Q: The target is a bacterial TPR repeat-containing protein: MSISDLKASLAEAAPPANLSQPLTALWWVAKGNWEQAHSLAQQTPTADGAWVHAHIHRIEGDLDNAGYWYGRAGKPASSALLETEWDQIASALLGKQD

The starting binder is a nanobody, numbered sequentially rather than by an antibody scheme: EVQLVESGGGLVQPGGSLRLSCAASGFTLSGYSMYWVRQAPGKGLEWVSEISSTGDRKKYADSVEGRFTISRDNAKNTLYLQMNSLRPEDTAVYYCAKFNLKSESERRRKDSRGQGTLVTVSS

How does it sit?

A: Structures and binding changes alike are computed here, not measured. The binder's framework residues V37, L45 and W47 lie against target S4, K7, A8 and E12. CDR1 and CDR2 face the target's acidic E83 and D87, while CDR3 covers the area around its A30 and W86.

Q: The start is our first reference. Binder S33 touches target E83, and F99 touches target L10, A30, E83 and W86. Could the mutations S33R and F99E boost predicted affinity?

A: Yes, they likely do, and this candidate becomes the reference. R33 still touches E83 and forms a salt bridge with target D87, despite the target's positive K7 nearby. E99 keeps only A30, while binder Y35 and A97 gain contacts. The bridge may outweigh the lost aromatic packing, but neither mutation is isolated.

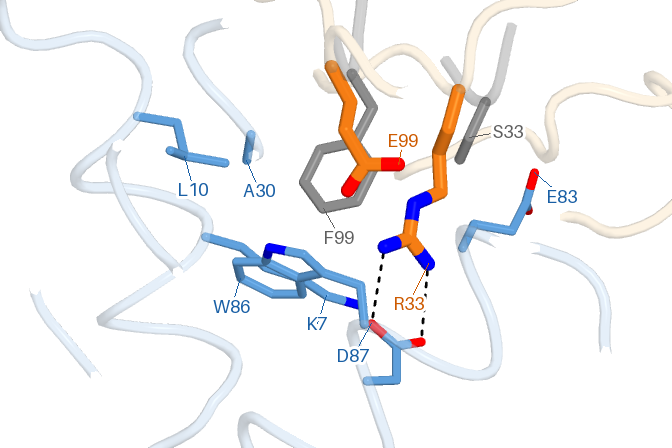
F99E and S33R near target A30, E83, W86 and D87, with old side chains gray, new ones orange and target residues blue. The close-ups each come from a single predicted structure, whose polar contacts are dashed; some don't hold up in repeat predictions, and the text doesn't count them.

Q: Binder N100 shares a backbone hydrogen bond with target A30 and touches G32; binder S103 meets target E60. Would an N100Y and S103F candidate beat the reference?

A: Probably not; it is predicted to fall far short. No reliable pose emerges. The added rings may crowd CDR3.

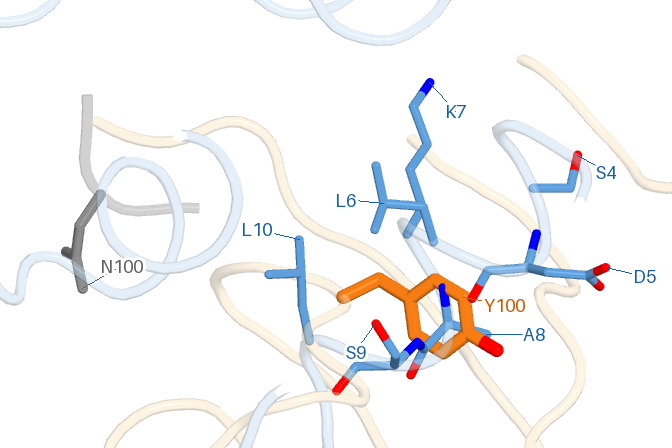
N100Y, overlaid on the reference pose, with target S4 through L10.

Q: Binder E99 touches only target A30. Would E99H strengthen the modelled grip?

A: Yes, predicted binding strengthens, and the reference now carries R33 and H99. Histidine reaches target W86 as well as A30, although binder L101 loses target V29 and W86. A ring probably suits this largely nonpolar patch better than a carboxylate, which is costly to take out of water.

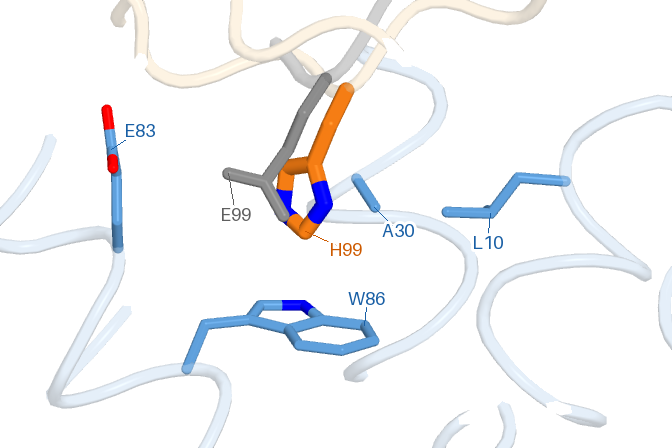
E99H with target L10, A30, E83 and W86.

Q: Binder N100 now rests against target A30 and G32, and S103 against target I59. Do N100Y and S103F reduce the predicted hold in this setting?

A: Yes, the computed hold drops sharply. The binder has no dependable placement, so H99 apparently does not make room for this pair.

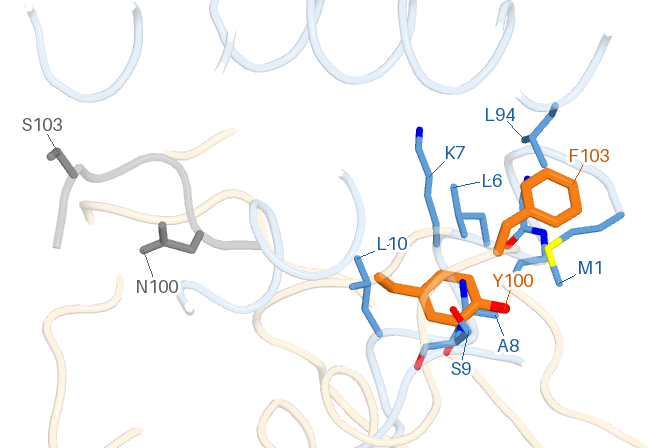
S103F and N100Y, overlaid on the reference pose, with target S4 through L10.

Q: Binder S52 grazes target E83, with which binder R57 forms a salt bridge. Could S52T and R57S boost predicted binding?

A: No, they likely reduce it greatly, and the pose is uncertain. Serine cannot replace arginine's charge pairing, a plausible cost, though the branched threonine could also matter.

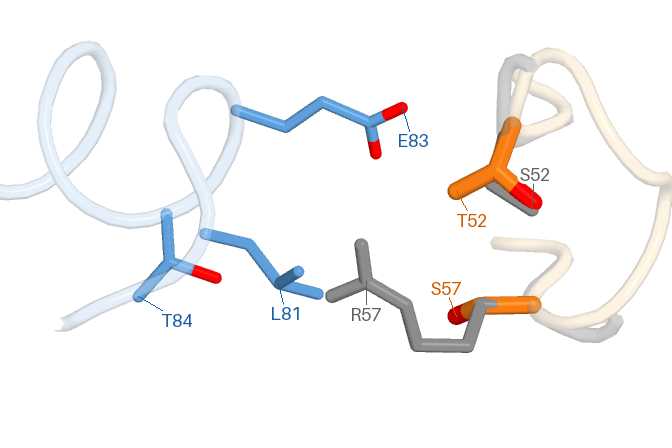
R57S and S52T, overlaid on the reference pose, with target L81, E83 and T84.

Q: Binder K98 only brushes target A30, the backbone partner of N100. If built, would a K98V and N100Y candidate outdo the reference?

A: Probably not; it ranks far lower, without a trustworthy pose. Either mutation might distort the loop that presents that backbone bond.

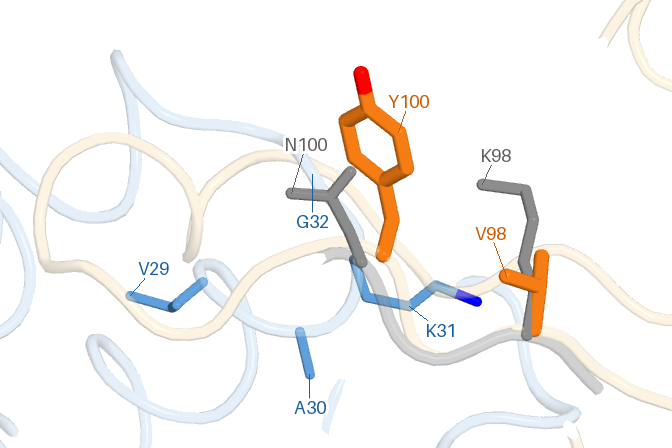
N100Y and K98V, overlaid on the reference pose, with target V29 through G32.

Q: Binder R33 touches target E83 and pairs with D87, while binder R57 pairs with E83. Would R33K with R57S tighten the modelled grip?

A: No, the predicted grip weakens. K33 preserves arginine's contacts, but S57 has no lasting partner. Losing that salt bridge is the likelier cause, despite a new hydrogen bond from binder N100 to the backbone of target K31.

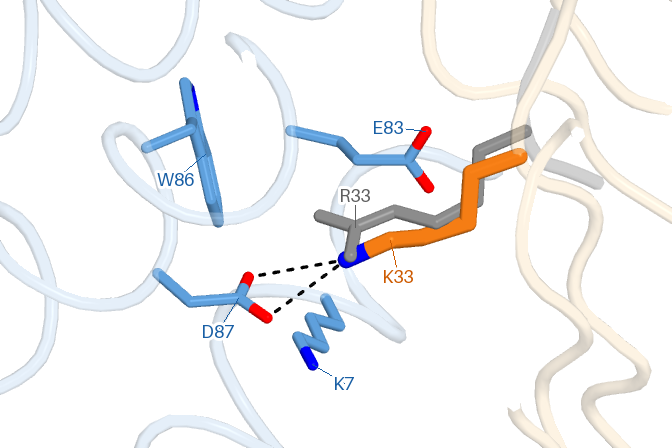
R33K with target K7, E83, W86 and D87.

Q: With binder R33 bridging to target D87 and S103 touching target I59, do R33S and S103F loosen the predicted hold?

A: Yes, it is expected to loosen greatly. No clear pose forms, so the lost charge and the added bulk both remain suspects.

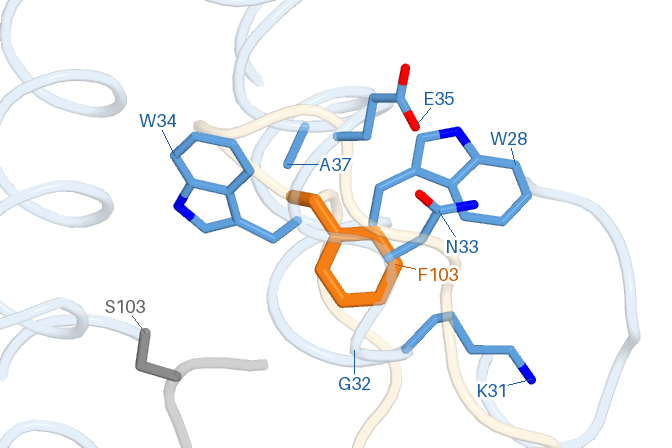
S103F, overlaid on the reference pose, with target G32, N33 and W34.

Q: Could R33S with N100Y, changing the binder's contacts with target D87 and A30, raise predicted affinity?

A: No, affinity likely falls steeply, and the placement is unresolved. Removing the salt bridge may hurt. Every candidate with N100Y so far also fares badly, though always alongside another mutation.

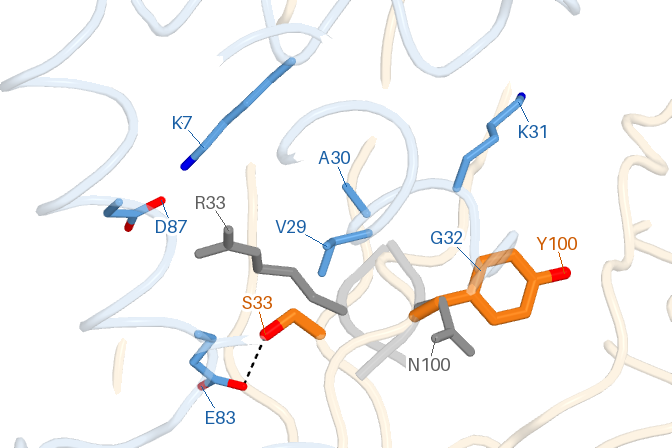
N100Y and R33S with target A30, G32, E83 and D87.

Q: Binder Y35 lies against target K7 and L10, and S103 against target I59. Would a Y35E and S103Y candidate beat the reference?

A: Probably not; modelled binding is far poorer, with no settled pose. Glutamate may cover L10 badly, or the new tyrosine may not fit.

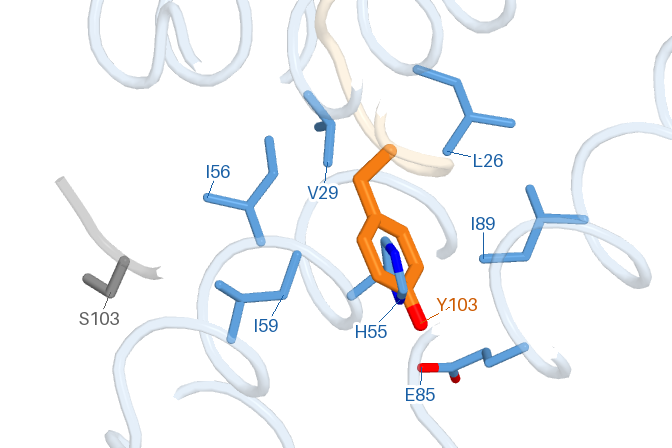
S103Y, overlaid on the reference pose, with target V29, I56 and I59.

Q: Would S103F alone, replacing the serine beside target I59, strengthen the computed grip?

A: No, the predicted grip is much weaker. There is no reliable pose to explain it, though this loop may struggle to accommodate the ring.

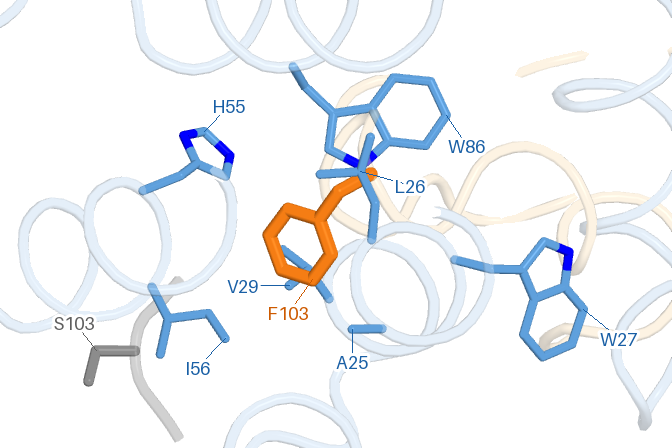
S103F, overlaid on the reference pose, with target L26, V29, I56 and W86.

Q: Binder Y35 covers target K7 and L10, while D111 skims target E12, A13 and K31. Do Y35N and D111G reduce the modelled hold?

A: Yes, the predicted loss is large, and the pose is in doubt. Asparagine offers less packing surface, and glycine may make CDR3 too flexible; their effects cannot be separated.

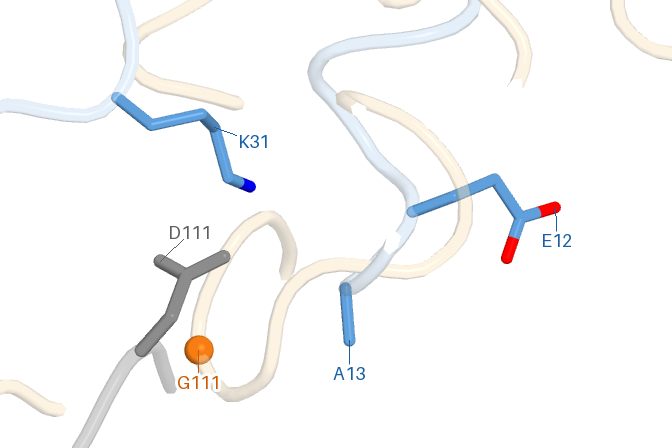
D111G, overlaid on the reference pose, with target E12, A13 and K31.

Q: Binder H99 contacts target A30 and W86, and S103 contacts target I59. Could H99E and S103L boost predicted binding?

A: No, they likely reduce it severely, leaving no credible pose. H99E undoes an earlier gain, so it probably contributes; leucine's share is unknown.

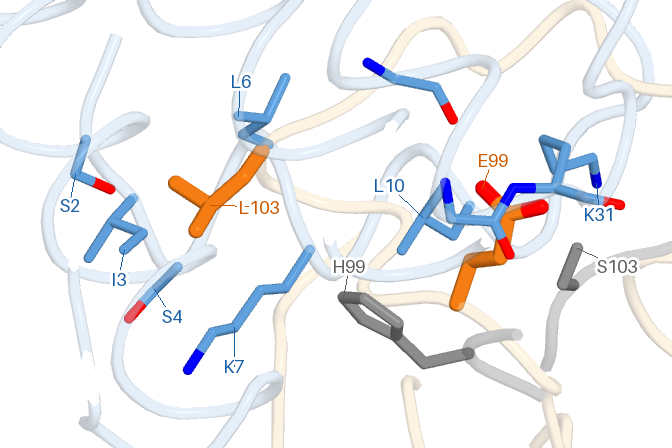
H99E and S103L, overlaid on the reference pose, with target K7, L10 and A30.

Q: Binder E50 forms a salt bridge with target K7, close to the like-charged D87. Would an E50D candidate surpass the reference?

A: Probably not; it is predicted to trail far behind. D50 retains the bridge and no longer sits close to D87, so the contacts do not explain the loss. Perhaps the shorter side chain makes a strained bridge.

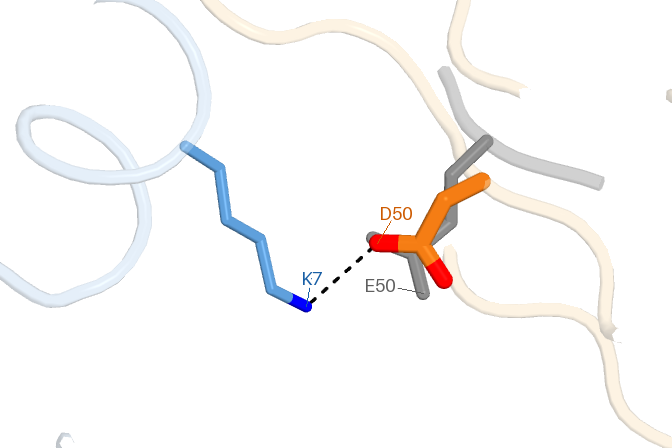
E50D with target K7.

Q: Would E50W, replacing that same partner of target K7, improve the modelled grip?

A: No, computed binding is far weaker, and the binder's position is unclear. Tryptophan removes the charge and adds bulk, either of which could disrupt this spot.

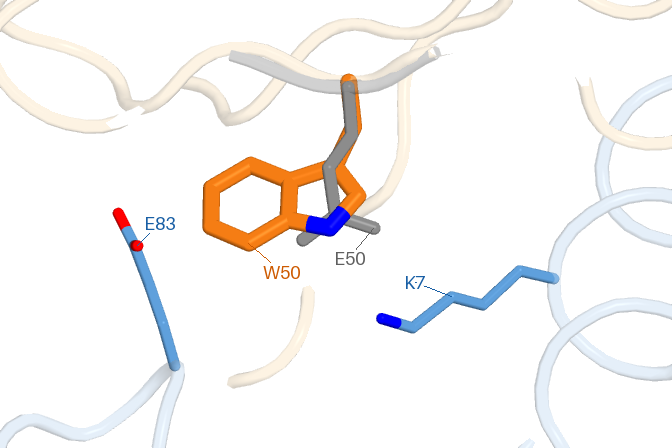
E50W, overlaid on the reference pose, with target K7 and E83.

Q: Binder S103 touches target I59, and D111 lightly meets target E12, A13 and K31. Do S103F and D111Y reduce the predicted hold?

A: No, the modelled hold becomes firmer, and both join the reference. F103 nestles among target V29, G32, N33, W34, I56, I59 and E60, a largely hydrophobic pocket suited to a ring. Y111 merely grazes K31. Since S103F alone fares badly, D111Y makes the difference here, perhaps by reshaping CDR3 so the ring can enter. Its effect without F103 is unknown.

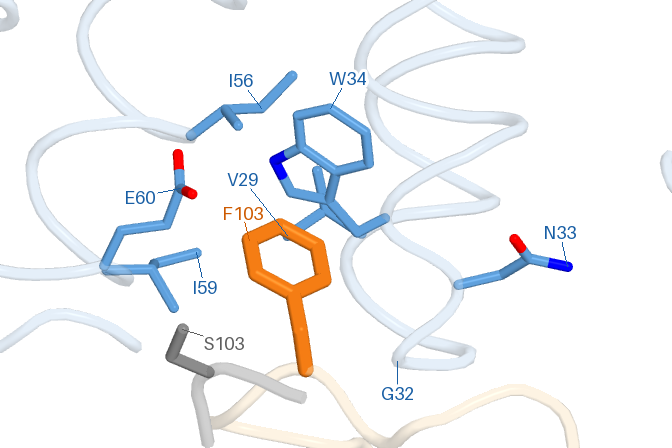
S103F with target V29, W34, I56, I59 and E60.

Q: Binder Y35 still rests on target K7 and L10. Could Y35I boost predicted affinity?

A: No, it likely cuts affinity sharply. I35 makes no stable contact, the pose shifts, and binder S53 loses its hydrogen bond to target E83. Hydrophobicity alone seems insufficient without tyrosine's reach.

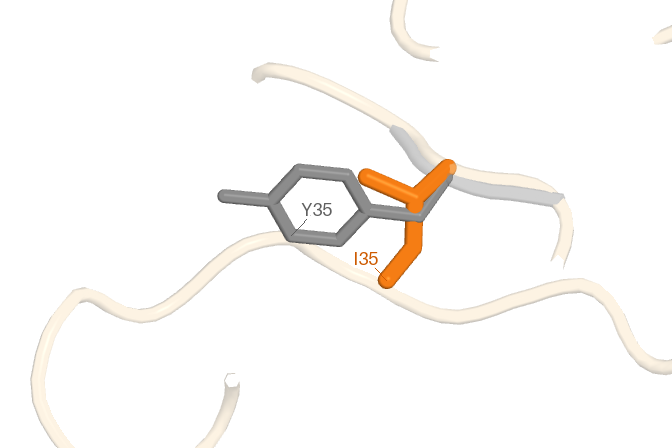
Y35I, with the old binder laid onto the new pose and no target residue near enough to draw.

Q: With binder Y35 on target K7 and L10, and R57 paired with target E83, would a Y35H and R57Q candidate beat the reference?

A: Probably not; predicted binding falls far short. Neither new residue holds a target contact, and the binder shifts. Its N100 stops packing against target A30, and its R109 loses a salt bridge to target E35. The smaller ring and the missing charge may both contribute.

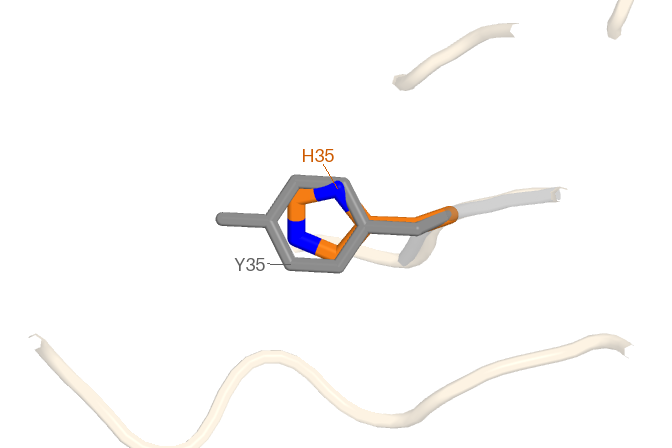
Y35H, with the old binder laid onto the new pose and no target residue within drawing range.

Q: Which design comes out best overall?

A: The one carrying S33R, F99H, S103F and D111Y, which has a confidently modelled interface and is predicted to bind far better than the start: EVQLVESGGGLVQPGGSLRLSCAASGFTLSGYRMYWVRQAPGKGLEWVSEISSTGDRKKYADSVEGRFTISRDNAKNTLYLQMNSLRPEDTAVYYCAKHNLKFESERRRKYSRGQGTLVTVSS

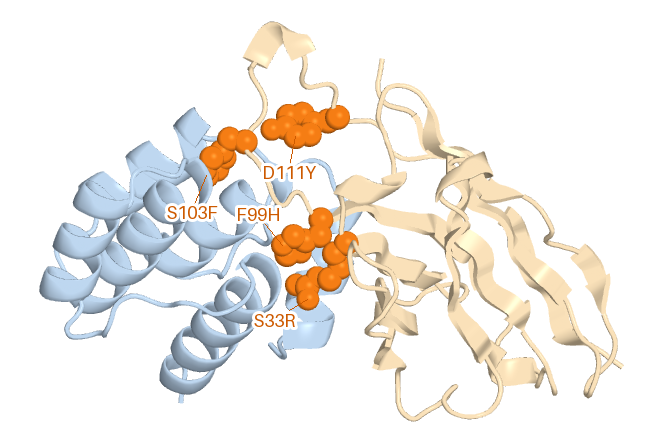
The final complex, with the target pale blue, the binder pale orange and side chains that differ from the start as orange spheres.

Q: What does this target want from a binder?

A: The predictions favor positive side chains facing its acidic helix, with binder R33 pairing with target D87 and R57 with target E83. Around target K7, they favor glutamate at binder position 50 and tyrosine at 35, which also covers target L10. Framework residues V37, L45 and W47 pack along the same stretch.

In CDR3, they favor histidine over glutamate at 99, against target A30 and W86, and keeping N100 with its backbone bond to A30. Phenylalanine at 103 fills the pocket by target W34 and I59, but is favored only alongside Y111.

They argue against shortening or enlarging E50, putting smaller residues at 35, or adding F103 by itself. N100Y and removing the charge at 33 or 57 also look unfavorable, though that evidence comes only from paired mutations.